Biochemist: A tryptophan sits on a loop of our target, a YbjN domain-containing protein from Eubacteriales, beside a largely helical site for a 68-residue minibinder.

Target: MANMAAKVTAAFFDSEGIKYDLTGENQEVILTGFAMHNRPGTQRLIIHFDDDEEGVAIRAFEIAKFPEEKLDAMYKLVNTLNDRFRWIKFTVDEKDFTITAADDAVIQIDSCAQEVMQCSMQMLGIIDKAYADIMKGIFS

Starting binder: SSEEDAREFKAAYKRAKELIEEGNVFDPEAMRDLFKIARLAGGDKERQAEAKELFRQSWEGMADANER

Co-folded model of the target and the binder:
């Protein structure tokens, strides 16, 4: 059965002209991306809707890459970022030496598109603002 | 039409800019107007630059509001 919260959100993306892919075995995953302002390129977002359609996980993988020798410093960095910003969790991926930003939100079918969009935009804004401190941590 | 798009762009830009400058970055109307100007910019480089800058200001305001 297709995920209805994902379909409602995708329809909203269509109406606003936002490019995306809808994927997953039950079409429960939206893949999209937005051009960043304080760093080059596009940040991809993975928006995964729960099977019960009452929650959503939003992930921005690879917001930065760092050399293996900076691993301990990155743990301190993400702790500082998590203390600094509401809502968003910054984590270190020890397998590929990248930083991930994550959010999880409660949603309702009647408002899920707006809820997902607000969470996504504020996540991107937080990543953009944090970028200088992330680079400083990597290259210091 | 092209003229209608330009008129709508200007109106949406003015509304979004006013809300963002007042600090109302989470207002649903501001967010919808941001997406509208992105669509209506089309291939016009000046409109693209204006839309990009207003998105940057919106995102900065959201980040500032969520800083402890």
């Amino acid at each position: 059965m297709a995920n209805m919260a994902a379909k409602v959100t995708a329809a909203f993306f269509d109406s606003e002209g936002i490019k995306y892919d809808l994927t997953g075995e039950n079409q429960e995953v939206i893949l999209t991306g937005f051009a960043m302002h304080n760093r080059p390129g596009t940040q991809r977002l993975i928006i995964h809707f729960d099977d019960d359609e009452e929650g959503v996980a939003i992930r921005a993988f690879e917001i930065a890459k760092f050399p293996e020798e900076k691993l301990d410093a990155m743990y301190k960095l993400v702790n500082t970022l998590n203390d600094r910003f509401r809502w968003i969790k910054f984590t270190v991926d020890e397998k590929d030496f990248t930083i991930t930003a994550a959010d999880d939100a409660v949603i309702q079918i009647d408002s899920c598109a707006q809820e997902v969009m607000q969470c996504s935009m504020q996540m991107l804004g937080i990543i953009d603002k944090a970028y200088a401190d992330i680079m400083k941590g990597i290259f210091s | 039409s092209s003229e209608e798009d330009a008129r709508e762009f200007k109106a949406a830009y003015k509304r979004a800019k006013e809300l963002i400058e007042e600090g109302n970055v989470f207002d649903p109307e501001a967010m919808r107007d941001l997406f509208k100007i992105a669509r209506l910019a089309g291939g016009d480089k000046e409109r693209q630059a204006e839309a990009k800058e207003l998105f940057r200001q919106s995102w900065e305001g959201m980040a500032d509001a969520n800083e402890r």

Structural biologist: That is target Trp87. Every structure and outcome here is computed, and no binding has been measured.

Biochemist: Before I order binder mutations Phe26 to His and Ala63 to Tyr, do they hurt?

Structural biologist: Yes, predicted binding suffers badly. Loop residue Phe26 touches target Gln118, and helical Ala63 meets target Ile126 and Lys129, where tyrosine may be too bulky.

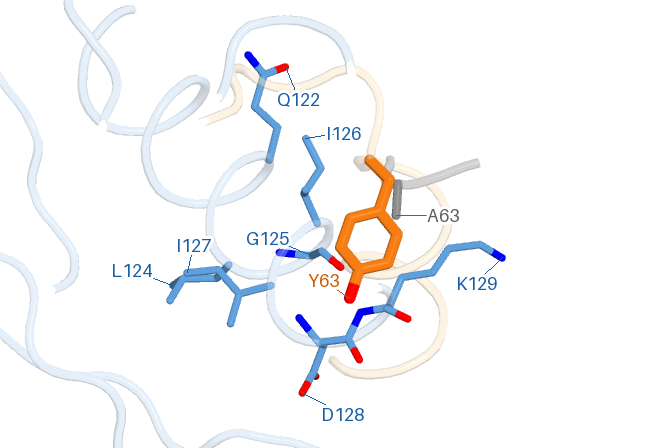
Ala63 to Tyr, overlaid on the earlier pose near target Ile126 and Lys129, with the old side chain gray, the new orange and target residues blue. Only one of the repeated predictions is pictured each time, with dashes for its possible hydrogen bonds; the discussion ignores those that don't recur across predictions.

Biochemist: Is Arg39 to His with Asn66 to Val tighter or looser?

Structural biologist: Much looser, as modelled. Arg39 hydrogen-bonds to the target's Glu16 backbone, and Asn66 to target Trp87 and Gln122. Histidine may fall short, and valine's side chain cannot hydrogen-bond.

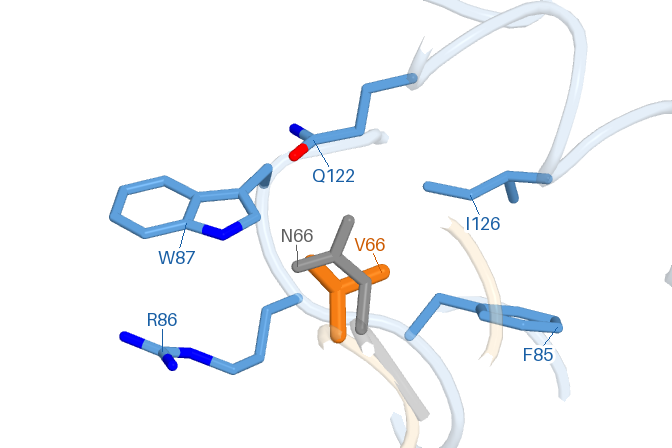
Asn66 to Val near target Trp87 and Gln122.

Biochemist: Do Phe26 to Leu and Arg32 to Met hold the target more firmly?

Structural biologist: No, far less firmly in the prediction. Methionine cannot keep Arg32's salt bridge to target Glu16, and leucine offers target Gln118 less surface.

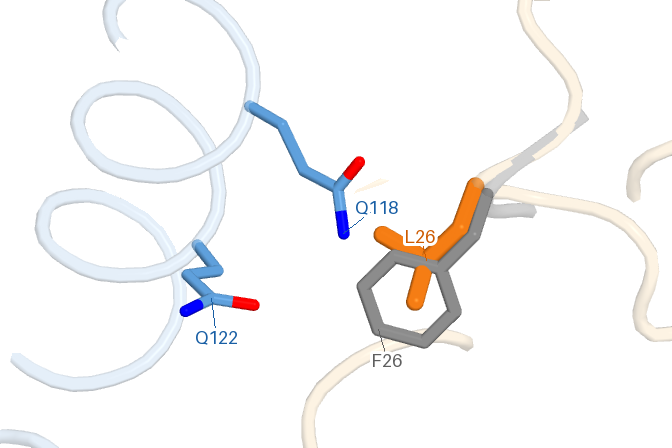
Phe26 to Leu, overlaid on the earlier pose near target Gln118 and Gln122.

Biochemist: Would Met31 to Gly with Asn66 to Ser hurt?

Structural biologist: No, it is predicted to be essentially neutral. Glycine loses contact with target Gln118. Serine gives up the hydrogen bonds to target Trp87 and Gln122, but keeps the backbone bond to Arg86 and touches Ile126. The starting design remains the incumbent.

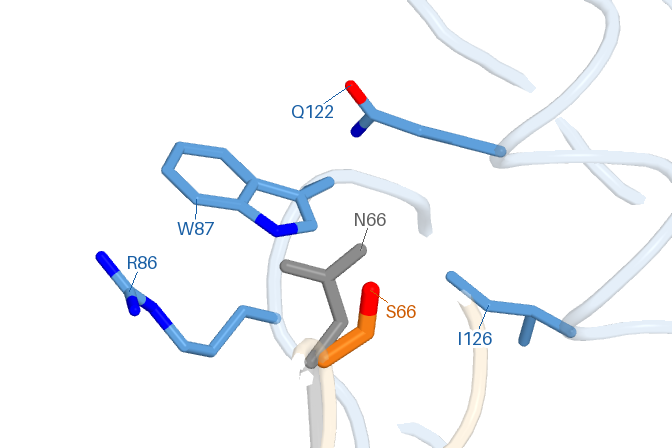
Asn66 to Ser near target Arg86, Trp87 and Ile126.

Biochemist: Tighter or looser with Tyr13 to Phe and Arg32 to Leu?

Structural biologist: Far looser, by prediction. Tyr13, in the first helix, makes no lasting target contact, so I suspect the lost bridge to target Glu16.

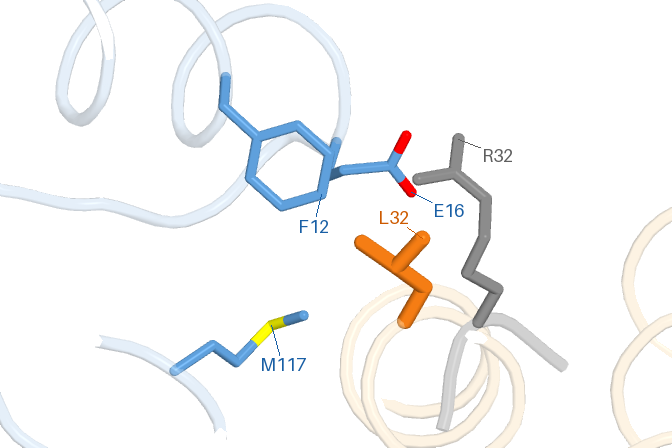
Arg32 to Leu near target Phe12 and Glu16.

Biochemist: Do Ala63 to Asn and Glu67 to Arg firm up the grip?

Structural biologist: No, the modelled grip is much weaker. Glu67, in the binder's tail, pairs with target Arg84, which would probably repel arginine. Asparagine may also crowd target Ile126.

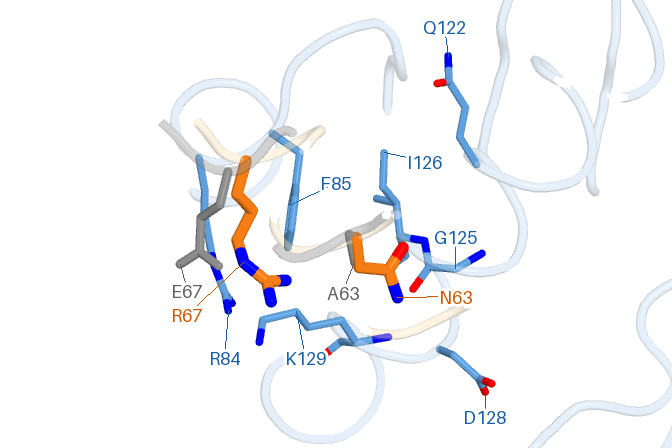
Ala63 to Asn and Glu67 to Arg, overlaid on the earlier pose near target Arg84 and Ile126.

Biochemist: Any harm in Ser2 to Asn with Trp59 to Phe?

Structural biologist: Yes, severe predicted harm. Ser2 has no stable target contact, but Trp59, on the third helix, lies against target Phe34, Met36, His37, Met121, Leu124, Gly125 and Asp128. A smaller ring probably underfills that space.

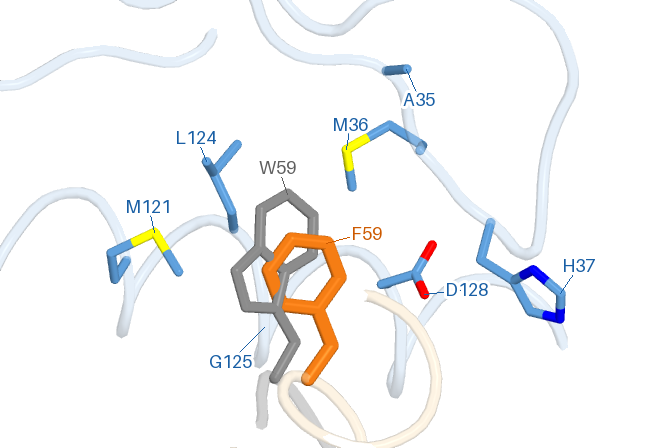
Trp59 to Phe near target Met36, His37 and Leu124.

Biochemist: Which way does Met62 to Arg with Glu67 to Tyr move affinity?

Structural biologist: Sharply down, in the prediction. Met62 rests on target Met121 and Gln122, perhaps a poor home for charge, and tyrosine forfeits the salt bridge to target Arg84.

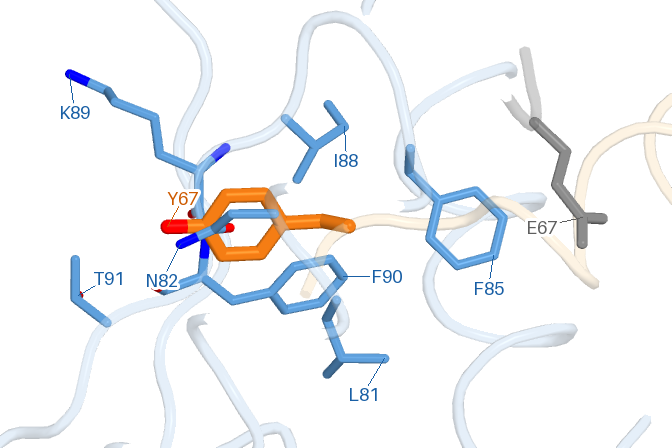
Glu67 to Tyr, overlaid on the earlier pose near target Phe85 and Ile88.

Biochemist: Is the hold firmer with Phe35 to Tyr and Lys52 to Arg?

Structural biologist: No, it is expected to be far weaker. Phe35 nestles against target Ile18, Met117 and Met121, greasy neighbours that may reject a hydroxyl. The change at Lys52, beside target His37, preserves charge.

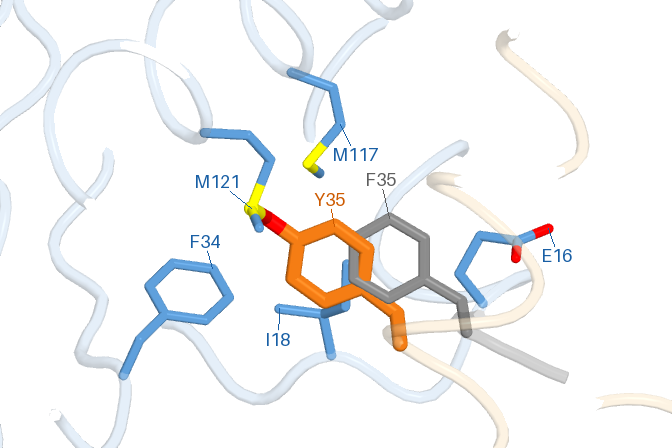
Phe35 to Tyr near target Ile18, Met117 and Met121.

Biochemist: Would ordering Arg32 to Glu with Asn66 to Lys cost me binding?

Structural biologist: Yes, heavily, as computed. Glutamate would face the like charge of target Glu16, and lysine brings positive charge near target Arg86. Like the other heavy losses so far, this mutant has no reliable pose, so these explanations are inferences.

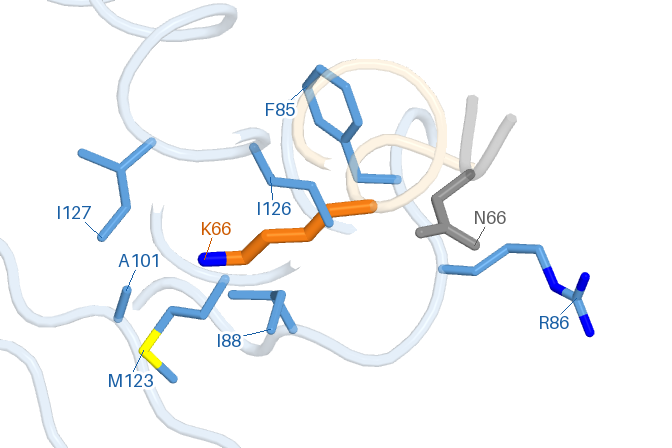
Asn66 to Lys, overlaid on the earlier pose near target Arg86 and Ile126.

Biochemist: Is Pro28 to Tyr with Phe55 to Ser tighter or looser?

Structural biologist: Tighter, the prediction says. Pro28, in the second helix, has no steady partner, whereas tyrosine reaches target Phe12, Gln114 and Met117. Phe55 only grazes target His37; serine hydrogen-bonds to it, although Lys52 largely lets go. Either mutation could be responsible, and both carry forward in the new incumbent.

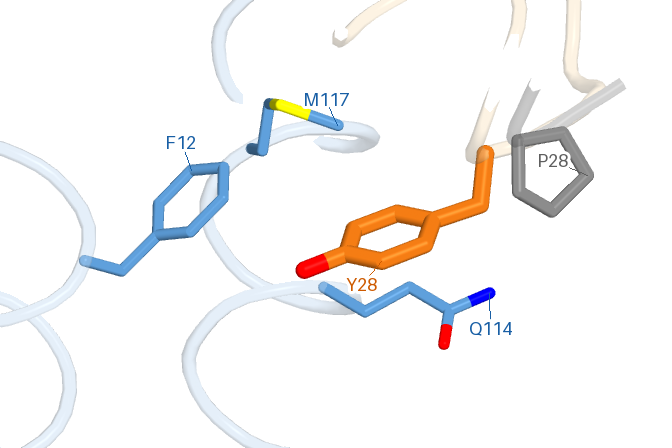
Pro28 to Tyr near target Phe12, Gln114 and Met117.

Biochemist: Do Tyr28 to Pro and Trp59 to Tyr bind more firmly than that?

Structural biologist: No, far less firmly, and the model finds no convincing pose. Proline surrenders the new ring contacts, while tyrosine probably cannot span Trp59's broad footprint.

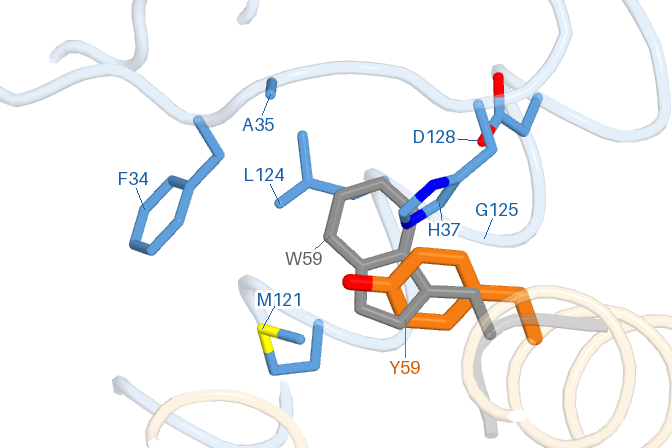
Trp59 to Tyr near target Phe34, His37 and Leu124.

Biochemist: Does Met31 to Tyr with Trp59 to Tyr hurt?

Structural biologist: Yes, predicted binding drops steeply. Met31 now touches target Met117, Gln118 and Met121, where a rigid ring may fit poorly, though losing tryptophan could suffice.

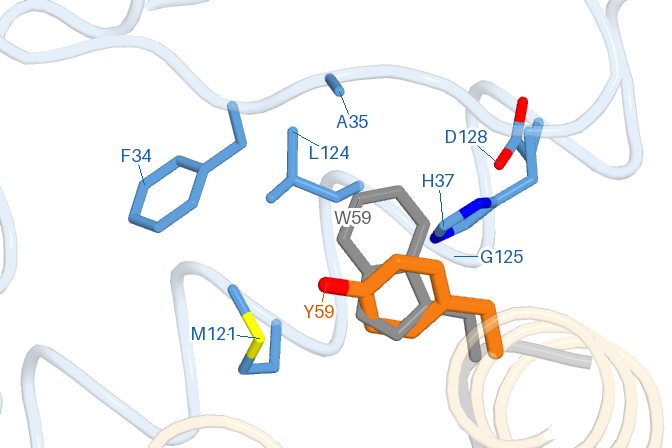
Trp59 to Tyr near target Met121, Leu124 and Gly125.

Biochemist: And Phe26 to Lys with Trp59 to Tyr, tighter or looser?

Structural biologist: Much looser, as modelled. Lysine removes the ring lying on target Gln118 and Gln122. Trp59 is the common suspect, though it never changes alone.

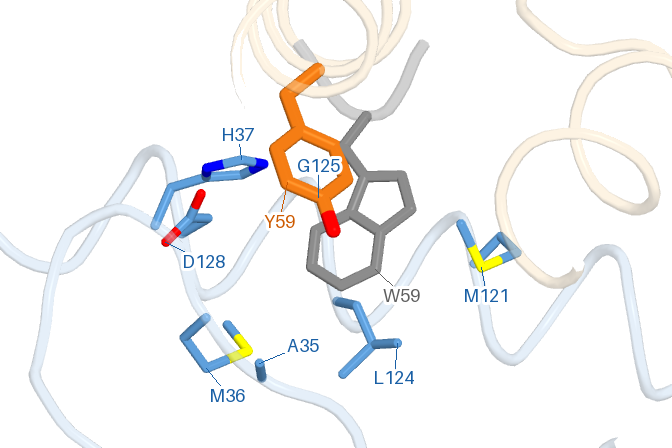
Trp59 to Tyr near target Met36, His37 and Asp128.

Biochemist: I'm curious whether Glu50 to Lys with Ser58 to Phe holds more firmly.

Structural biologist: No, the predicted hold is much poorer. Neither original residue, both in the third helix, steadily touches the target, so the contacts don't explain it.

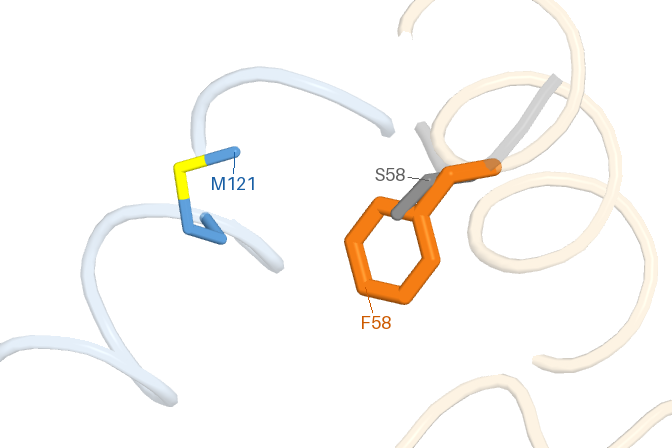
Ser58 to Phe near target Met121.

Biochemist: Before I order Tyr28 to Phe with Lys52 to Arg, does binding suffer?

Structural biologist: No, it is predicted to improve greatly. Phenylalanine keeps tyrosine's partners, so the hydroxyl seems dispensable. Where lysine merely brushes target His37, arginine hydrogen-bonds to it and to the Met36 backbone. Binder Arg56 gains a backbone bond to His37, while Trp59 loses target Met121. Both mutations are kept and share the credit. Arg52's earlier setback may therefore reflect Tyr35, or the different surrounding sequence.

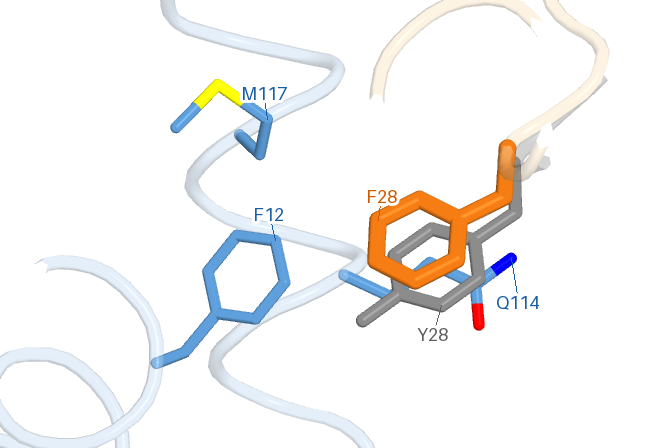
Tyr28 to Phe near target Phe12, Gln114 and Met117.

Biochemist: Which design comes out best overall?

Structural biologist: That one, carrying Phe28, Arg52 and Ser55. It has a confidently modelled interface and far better predicted binding than the start.

Final binder: SSEEDAREFKAAYKRAKELIEEGNVFDFEAMRDLFKIARLAGGDKERQAEARELSRQSWEGMADANER

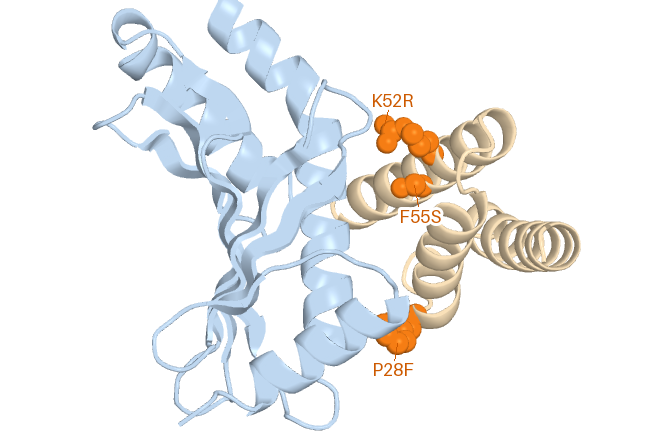
The final complex, with the target pale blue, the binder pale orange and side chains differing from the start as orange spheres.

Biochemist: So what does this target want?

Structural biologist: The predictions favor aromatic packing edged by polar contacts. Binder Trp59 spans the space between target Met36 and Leu124, Phe35 covers target Ile18, Met117 and Met121, and Phe28 reaches target Phe12. Around them, Arg52 and Ser55 hydrogen-bond to target His37, Arg32 pairs with target Glu16, and Glu67 with target Arg84. Position 66 tolerates serine alongside Gly31, so its bond to target Trp87 looks optional.

With the caveat that mutations come in pairs, the predictions argue against shrinking Trp59, enlarging Ala63, adding a hydroxyl to Phe35, replacing Phe26, or removing the charges at Arg32 and Glu67.